# Editing an antibody Fv against a nif11-like leader peptide

The target was a putative ribosomally synthesized peptide with a nif11-like leader, from Prolixibacteraceae.

Target sequence: MAINDAMKFIRESQKDYELRKQVNQCTPDDLFEKLKALGYEFDQSEFEESINMMHVKCQFEEQANQLMQTDMWFKMLLS

Starting Fv, numbered sequentially along each chain: VH: QVQLQESGPGLVAPSQSLSITCTVSGFSLTSYKFNWVRQPPGKGLEWLGMILRDGGTSYNSALKSRLSISKDNSKSQVFLKMNSLHTDDTARYYCARVQVIYMEYWGQGTTVTVSS VL: DIVLTQSPASLSASVGETVTITCRASGNVYQFTAWYQQKQGKSPQLLVYYADYLADGVPSRFSGSGSGTQYSLKINSLQPDDFGSYYCQHFLDDVWTFGGGTKLEIK

Predicted structure:
């Protein structure tokens, strides 16, 4: 499920140094193809929806800050 | 084999304009954003501006009125133009390829001296 | 606009010492930072990005850390090749900012 893949990616990219390093090496043109090869199939709108859904569920400021940073990071990967 | 190389005029008189060309090779110009950064002699690094993949630009607010950044994808070149030069604009000028939040590949830089 | 204040401005140290350079931001920069080394007469070279990711080919004696407004670069067991200038950098909202630099000299 595309939303489930986006939520999985968000959680794993916050914890997995090597995953984030590989993603940091992408260009905007090859980002989603690389993500699919890594096991995550979603588009930008599904990512944004996933961030919003996860943000509504945050109980602590630290969780919300990590989501905001991940959202900012992903938007910069695409620009 | 990623390479960036700046080419500029060397010596320019005050009040004139500066034009510098960054020629790139080993990658597609259309896949990346580029920064221009300068360094006056004995001083630190100063960001001048960035050109986006689609040709949009962002500039250092203090210098924006004098700067223009453009590119030619077919020639693999990025251009910096700065008008109304002062002696304070004497510096080494770098182009750098942007990767998300950092610059891994820099040109060797070209020195521009603004003097009568 | 974010201002990056780097300290110290200059530092003398001996080969084998451990040194730490700090970078303070005027507001939260969300670890969107990098560190560069510049040897005299050369272009800057990336050392660390995203606060604590080591760039390819950089020795593990270099490390970055920090969050919020406080960031550091640590160099363990200084080598002769480590002397030069170091710059922190931040990027957000299409604006790039450099710290003022730290000159690391041999004692």
């Amino acid at each position: 499920m595309a939303i489930n893949d986006a939520m999985k990616f968000i959680r794993e990219s916050q914890k997995d140094y090597e995953l984030r390093k590989q993603v940091n090496q992408c260009t905007p043109d090859d980002l989603f193809e690389k993500l699919k090869a890594l096991g995550y199939e979603f588009d930008q709108s599904e990512f944004e929806e996933s961030i919003n859904m996860m943000h509504v569920k945050c109980q602590f400021e630290e969780q919300a800050n990590q989501l905001m940073q991940t959202d900012m990071w992903f938007k910069m990967l695409l620009s | 084999q990623v390479q960036l190389q700046e080419s500029g005029p060397g010596l320019v008189a005050p009040s004139q304009s500066l034009s510098i060309t960054c020629t790139v090779s080993g990658f597609s110009l259309t896949s990346y954003k580029f920064n221009w950064v300068r360094q006056p002699p004995g001083k630190g690094l100063e960001w001048l501006g960035m050109i986006l993949r689609d040709g949009g630009t962002s500039y250092n607010s203090a210098l924006k009125s004098r700067l223009s950044i453009s590119k030619d994808n077919s020639k693999s070149q990025v251009f910096l133009k700065m008008n109304s030069l002062h002696t304070d604009d004497t510096a080494r000028y770098y182009c750098a390829r942007v990767q998300v939040i950092y610059m891994e590949y820099w040109g060797q830089g070209t020195t521009v001296t603004v003097s009568s | 606009d974010i201002v990056l204040t780097q300290s110290p401005a200059s530092l003398s140290a001996s080969v084998g010492e451990t040194v730490t350079i700090t970078c303070r931001a005027s507001g939260n920069v969300y670890q969107f930072t990098a560190w560069y080394q510049q040897k005299q007469g050369k272009s800057p070279q990336l050392l660390v990005y995203y606060a604590d990711y080591l760039a390819d080919g950089v020795p593990s004696r270099f490390s970055g850390s920090g969050s919020g407004t406080q960031y550091s670069l640590k160099i363990n067991s200084l080598q002769p090749d480590d002397f030069g200038s170091y710059y922190c950098q931040h990027f957000l909202d299409d604006v790039w900012t450099f710290g003022g630099g730290t000159k690391l000299e041999i004692k």

All structures described here were computed, and the binding outcomes drawn from them are predictions, not measurements.

## CDR-L1 and the heavy-chain loops

Light-chain Phe32Glu, in CDR-L1, was predicted to be deleterious relative to the starting design. The phenylalanine had rested against target Gln69, Met72, Trp73 and Met76, a largely nonpolar helical surface. Glutamate kept only Gln69 from this patch and formed a salt bridge with target Arg20. The pose shifted, and hydrogen bonds from heavy-chain Lys33 to target Ser79 and from the light-chain Tyr30 backbone to target Gln69 were lost. The new charge pair apparently could not replace the ring, and the edit was dropped.

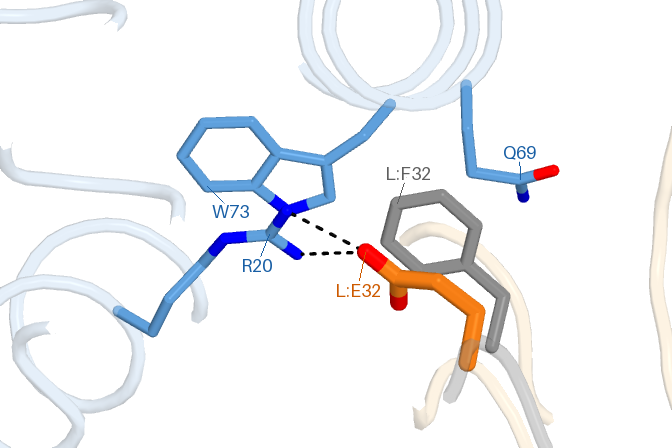
Light-chain Phe32Glu near target Arg20, Gln69 and Trp73, with the old binder laid onto the new pose, the old side chain in gray, the new one in orange and target residues in blue. Each close-up shows one of several predicted models, with close polar atoms joined by dashes; the text goes by what most predictions agree on, which may be fewer bonds.

For heavy-chain Gln99Leu, in CDR-H3, the prediction was neutral. Glutamine had hydrogen-bonded to the backbone of target Asn24 and Cys26, where a helix gives way to a loop. Leucine cannot make such bonds with its side chain and instead lay against target Gln25 and Thr27. New hydrogen bonds from heavy-chain Tyr102 to the target Asn24 backbone and from light-chain Tyr53 to target Arg20 may have helped balance the exchange. The starting sequence remained the working design.

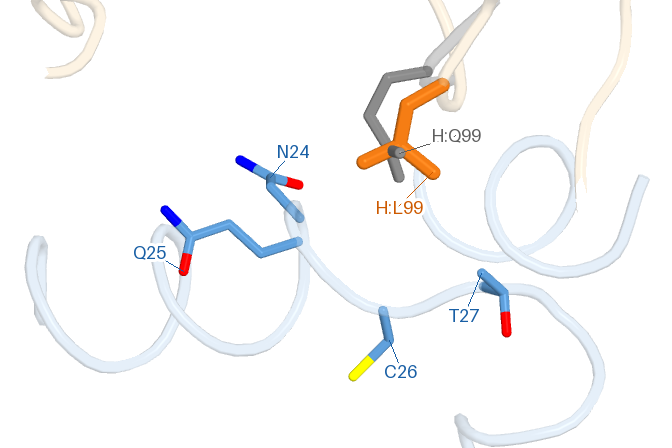
Heavy-chain Gln99Leu with target Asn24, Gln25, Cys26 and Thr27.

Heavy-chain Tyr102Arg, also in CDR-H3, was predicted to be beneficial. Local contacts explained little, since tyrosine had only grazed target Asn24 and arginine only grazed Asn24 and Gln25. Elsewhere, light-chain Asp52 and Tyr53 gained hydrogen bonds to target Tyr17, and Tyr53 gained one to target Arg20. Some heavy-chain contacts lapsed, including that of Val100 with target Met76. The benefit may therefore have been indirect, and Arg102 entered the working design.

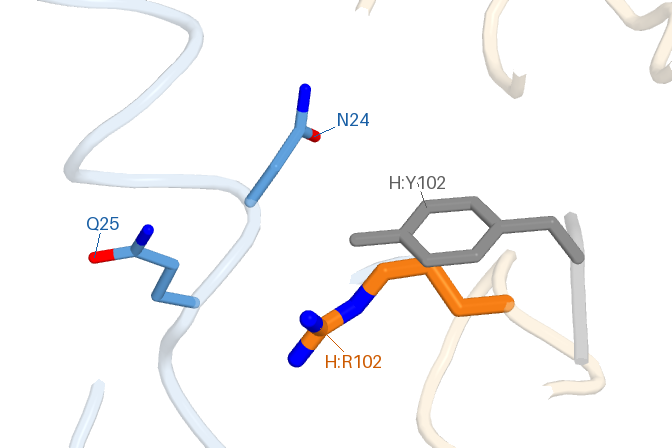
Heavy-chain Tyr102Arg beside target Asn24 and Gln25.

Combining heavy-chain Lys33Glu, in CDR-H1, with heavy-chain Arg102His gave a variant predicted to be strongly deleterious. It could not be placed reliably on the target, so its contacts were unknown. Lys33 had touched and hydrogen-bonded to target Ser79, the last residue of the sequence, while Arg102 had been at the edge of the interface. An acidic side chain may be unwelcome near the target's C-terminus, but the two effects could not be separated. Neither edit was kept.

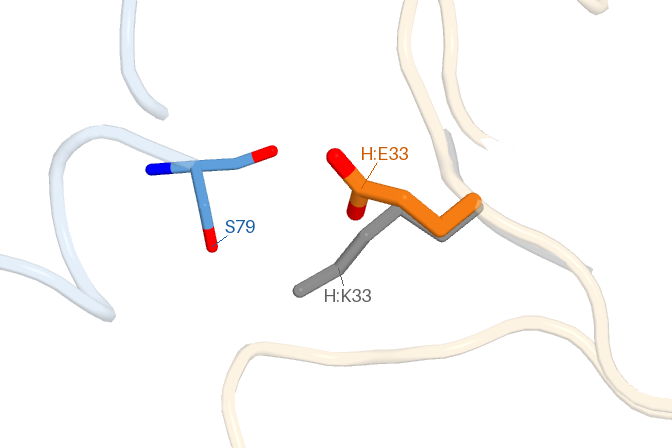
Heavy-chain Lys33Glu near target Ser79, with the variant laid onto the earlier design's pose.

A beneficial effect was predicted for heavy-chain Lys33Ser together with light-chain Phe91Tyr, in CDR-L3. The short serine gave up the lysine's hydrogen bond and scarcely reached target Ser79, while tyrosine lay against target Met76 as phenylalanine had. Heavy-chain Tyr32 regained contact with target Thr27, and heavy-chain Arg102 now hydrogen-bonded to the target Asn24 backbone. The lysine's bond thus appeared dispensable, although this variant alone could not assign the gain to either edit. Both were carried forward.

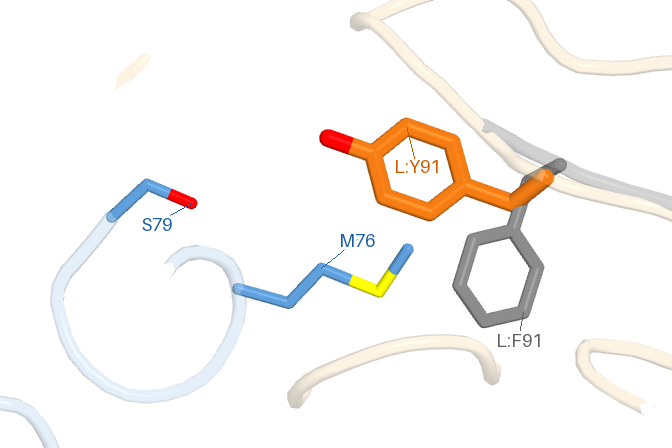
Light-chain Phe91Tyr with target Met76 and Ser79.

## CDR-H3 and polar light-chain contacts

Heavy-chain Gln99Thr with light-chain Asp52Lys, in CDR-L2, was predicted to be strongly deleterious. In the working design, Gln99 bonded to the backbone of target Gln25 and Cys26, whereas the shorter threonine made no stable contact. Lysine rested against target Tyr17 without the backbone hydrogen bond that Asp52 had made. Bonds from light-chain Gln31 to target Gln69 and from light-chain Tyr49 to target Gln25 also disappeared. Threonine may have lacked reach, or lysine may have suited a helix bearing target Arg20 and Lys21 poorly. The pair was discarded.

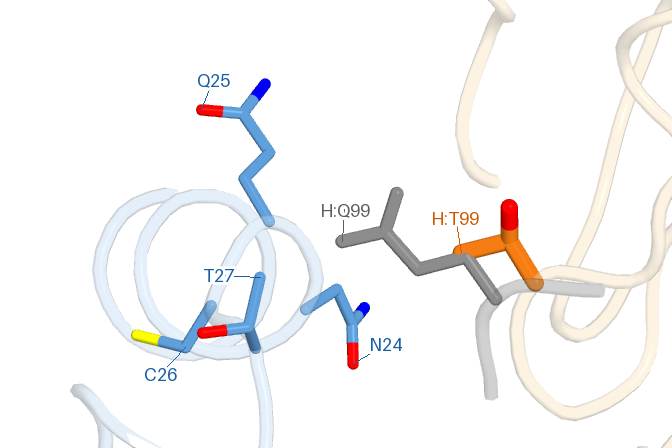
Heavy-chain Gln99Thr with target Asn24, Gln25, Cys26 and Thr27.

The prediction for heavy-chain Arg102Tyr plus light-chain Gln31Lys, in CDR-L1, was also strongly deleterious. Arg102 had hydrogen-bonded to the target Asn24 backbone and Gln31 to target Gln69, and each replacement merely brushed its former partner. Light-chain Tyr50 lost its own bond to Gln69, and target Gln25 lost bonds from both binder chains. A new salt bridge between light-chain Asp56 and target Lys21 apparently did not compensate. Either edit could have contributed, and neither was retained.

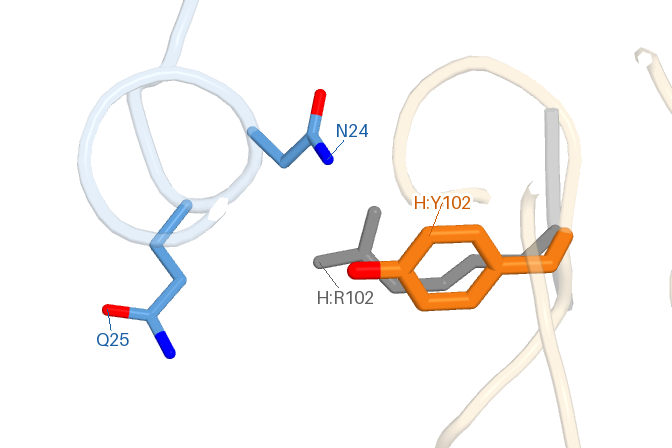
Heavy-chain Arg102Tyr beside target Asn24 and Gln25.

Heavy-chain Val98Arg, in CDR-H3, was predicted to be neutral. Valine had no persistent contact with the target. The much longer arginine reached target Ser79, hydrogen-bonding to it and to the backbone of both Met76 and Ser79. Heavy-chain Val100 and light-chain Leu92 also came against target Met76. These added contacts did not explain the unchanged outcome, though the cost of ordering and desolvating an arginine may have offset them. The working design kept Val98 at this stage.

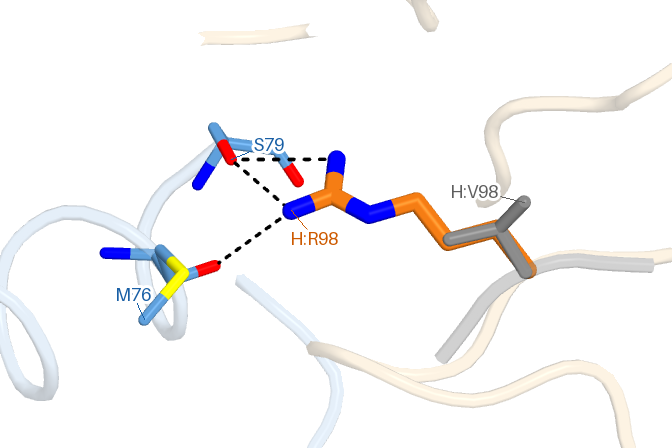
Heavy-chain Val98Arg with target Met76 and Ser79.

## Aromatic side chains of the light chain

Heavy-chain Gln99Phe and light-chain Tyr53Trp, made together, were predicted to be strongly deleterious, and no dependable binding geometry emerged. Gln99 had bonded to the backbone of target Gln25 and Cys26. Tyr53, in CDR-L2, had lain along target Tyr17, Arg20 and Lys21, with hydrogen bonds to Arg20 and the Tyr17 backbone. Both replacements added bulk and removed or altered polar groups. Since leucine had been tolerated at heavy-chain position 99, crowding at either site seemed likelier than loss of the glutamine's bonds alone. Both edits were set aside.

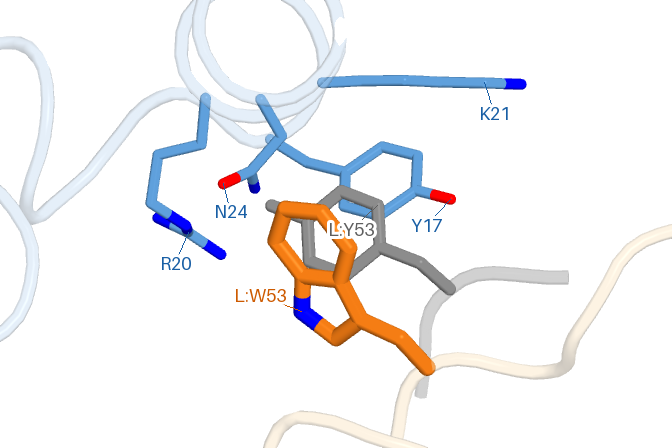
Light-chain Tyr53Trp with target Tyr17, Arg20, Lys21 and Asn24.

A deleterious effect was predicted when heavy-chain Ser31Arg, in CDR-H1, accompanied light-chain Tyr50Phe, in CDR-L2. Serine had been only marginally in contact with target Pro28 and Asp29, whereas arginine hydrogen-bonded to target Thr27 and formed a salt bridge with target Asp30. Phenylalanine kept the tyrosine's contact with target Trp73 and added target Asn24, but lacked the hydroxyl to bond to target Gln69. That loss may have outweighed an exposed salt bridge, though a cost from the arginine could not be excluded. The working design was unchanged.

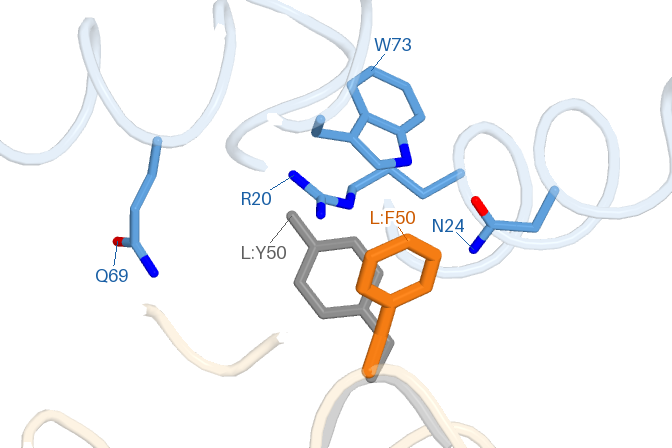
Light-chain Tyr50Phe with target Arg20, Asn24, Gln69 and Trp73.

Light-chain Phe32Tyr added only a hydroxyl, yet was predicted to be strongly deleterious. The modelled complex was too uncertain for new contacts to be read. Phenylalanine had sat against target Gln69, Met72, Trp73 and Met76, where a hydroxyl might lack either room or a bonding partner. Together with the glutamate result, this suggested a site that favored a nonpolar side chain, and Phe32 stayed.

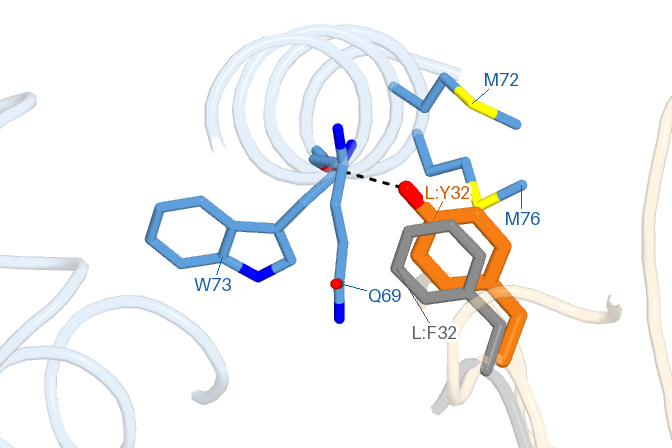
Light-chain Phe32Tyr with target Gln69, Met72, Trp73 and Met76.

## Around the target's C-terminal helix

Heavy-chain Val98Arg, this time joined by light-chain Leu92Val in CDR-L3, was predicted to be beneficial. Where Val98 had made no lasting contact, arginine again bonded to target Ser79 and to the backbone of Met76 and Ser79. The smaller light-chain Val92 preserved the leucine's contact with target Met72, and heavy-chain Val100 met target Met76. Because Val98Arg had been neutral by itself, the gain appeared to require Leu92Val, acting either alone or with the arginine. The contacts did not show why. Both edits joined the working design.

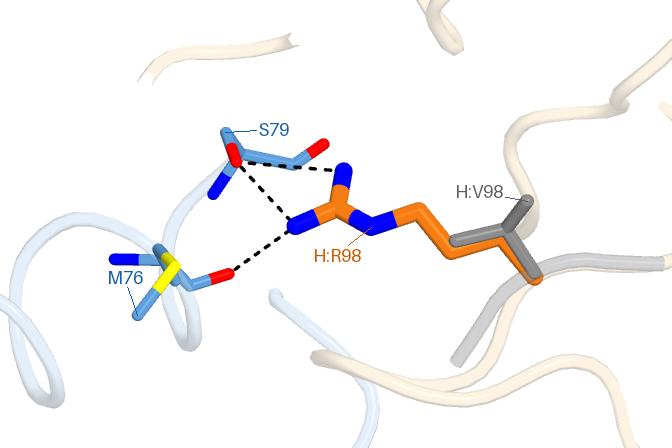
Heavy-chain Val98Arg with target Met76 and Ser79.

The variant carrying heavy-chain Arg98Trp and light-chain Asp52Met was predicted to be strongly deleterious. Tryptophan leaned on target Ser79 but made none of the arginine's hydrogen bonds, and heavy-chain Val100 lost target Met76. Methionine touched target Tyr17 without the backbone bond seen with Asp52. Both sites had traded polar interactions for nonpolar contact, so neither could be singled out, and the pair was rejected.

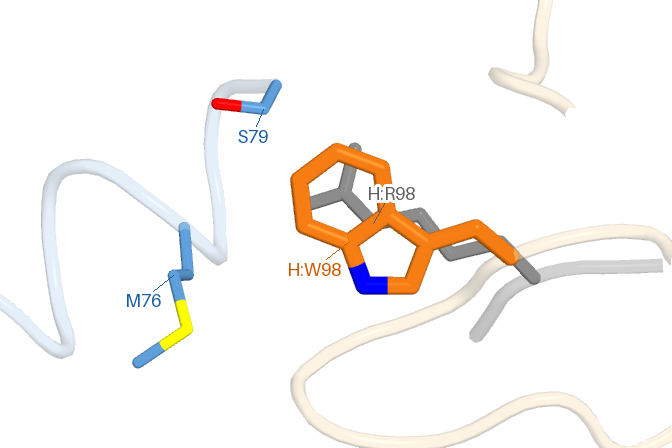
Heavy-chain Arg98Trp with target Met76 and Ser79.

On its own, light-chain Gln31His was predicted to be strongly deleterious. Glutamine had hydrogen-bonded to target Gln69, which histidine hardly touched, and the only gain was between light-chain Val92 and target Met76. Lysine had likewise failed to make this bond, suggesting that the reach and geometry of the glutamine amide mattered. Gln31 was retained.

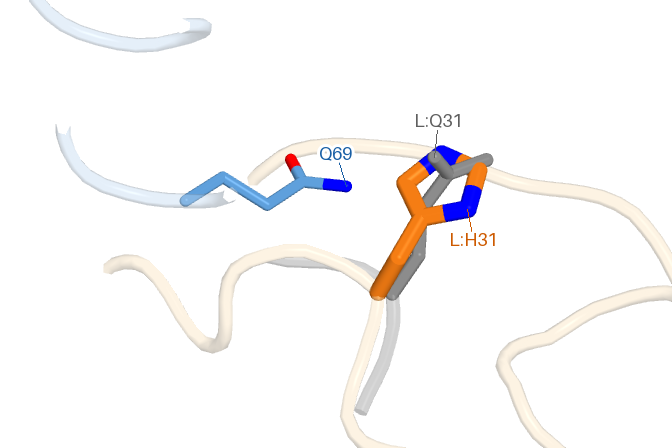
Light-chain Gln31His beside target Gln69.

Reverting with light-chain Tyr91Phe had a neutral predicted effect. Either ring lay against target Met76, so the hydroxyl seemed to matter little. This hinted that heavy-chain Lys33Ser had supplied the gain when it was paired with light-chain Phe91Tyr, although the surrounding sequence had since changed. Tyr91 remained in the working design.

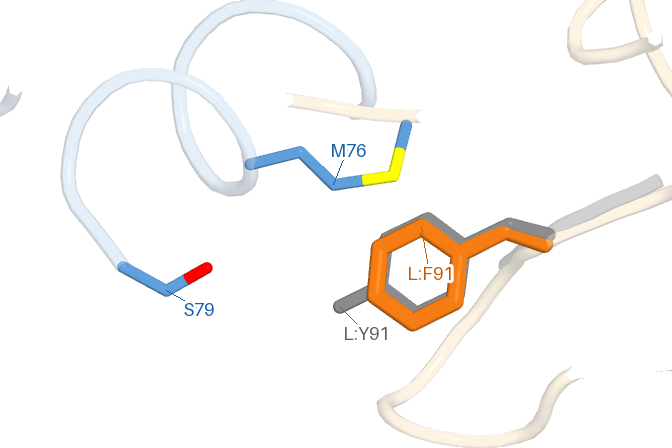
Light-chain Tyr91Phe with target Met76 and Ser79.

Heavy-chain Val100Leu, in CDR-H3, combined with light-chain Phe32Leu was predicted to be strongly deleterious. Heavy-chain Leu100 kept the valine's contacts with target Asn24, Met76 and Leu77 and extended to Trp73. Light-chain Leu32 kept target Met72 and Met76 but lost Gln69 and Trp73. Nonpolar character alone may have been insufficient to replace the broad phenyl ring, though the larger residue at heavy-chain position 100 could also have contributed. Neither edit was adopted.

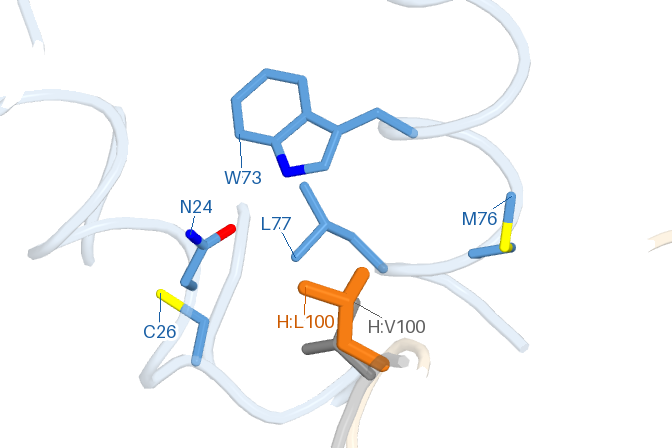
Heavy-chain Val100Leu with target Asn24, Cys26, Trp73, Met76 and Leu77.

## The whole interface

The best design overall carried heavy-chain Lys33Ser, Val98Arg and Tyr102Arg with light-chain Phe91Tyr and Leu92Val. Together these were predicted to be strongly beneficial relative to the start, and the interface was modelled with confidence.

Final Fv sequence: VH: QVQLQESGPGLVAPSQSLSITCTVSGFSLTSYSFNWVRQPPGKGLEWLGMILRDGGTSYNSALKSRLSISKDNSKSQVFLKMNSLHTDDTARYYCARRQVIRMEYWGQGTTVTVSS VL: DIVLTQSPASLSASVGETVTITCRASGNVYQFTAWYQQKQGKSPQLLVYYADYLADGVPSRFSGSGSGTQYSLKINSLQPDDFGSYYCQHYVDDVWTFGGGTKLEIK

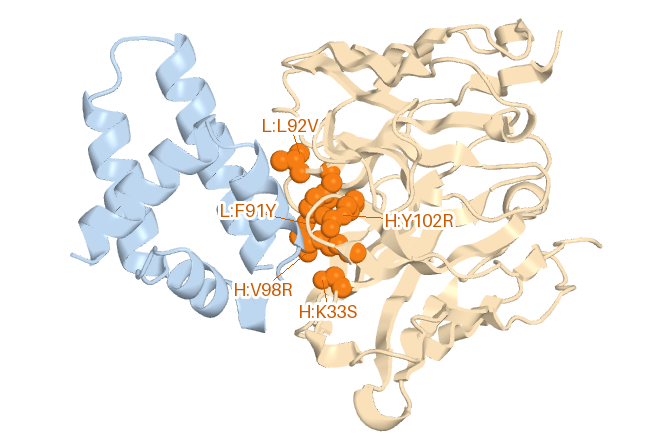
The whole final complex, with the target in pale blue, the binder in pale orange and side chains that differ from the start as orange spheres.

The predictions favored close nonpolar contact with target Met72, Trp73, Met76 and Leu77. Light-chain position 32 called for phenylalanine, and light-chain position 91 accepted either phenylalanine or tyrosine. Light-chain Tyr30 and Val92 and heavy-chain Val100 and Ile101 completed this patch.

Around it, the predictions favored well-placed hydrogen bonds. Light-chain Gln31 and Tyr50 engaged target Gln69, and the light-chain Asp52 backbone and Tyr53 engaged target Tyr17. Heavy-chain Arg102 and Gln99 bonded to the target backbone from Asn24 to Cys26, although leucine was tolerated at position 99. Near the target's C-terminus, the favored heavy chain had a small Ser33 and a long Arg98, the latter beneficial only in the variant with light-chain Val92. Heavy-chain Arg53, never edited, paired with target Asp29.

The clearest changes to avoid were charge or a hydroxyl at light-chain position 32 and histidine at light-chain position 31. Paired edits argued more tentatively against large aromatics at heavy-chain positions 98 and 99 or tryptophan at light-chain position 53, against glutamate at heavy-chain position 33, and against replacing light-chain Tyr50 or Asp52. In these predictions, a new salt bridge never made up for disrupting the contacts already in place.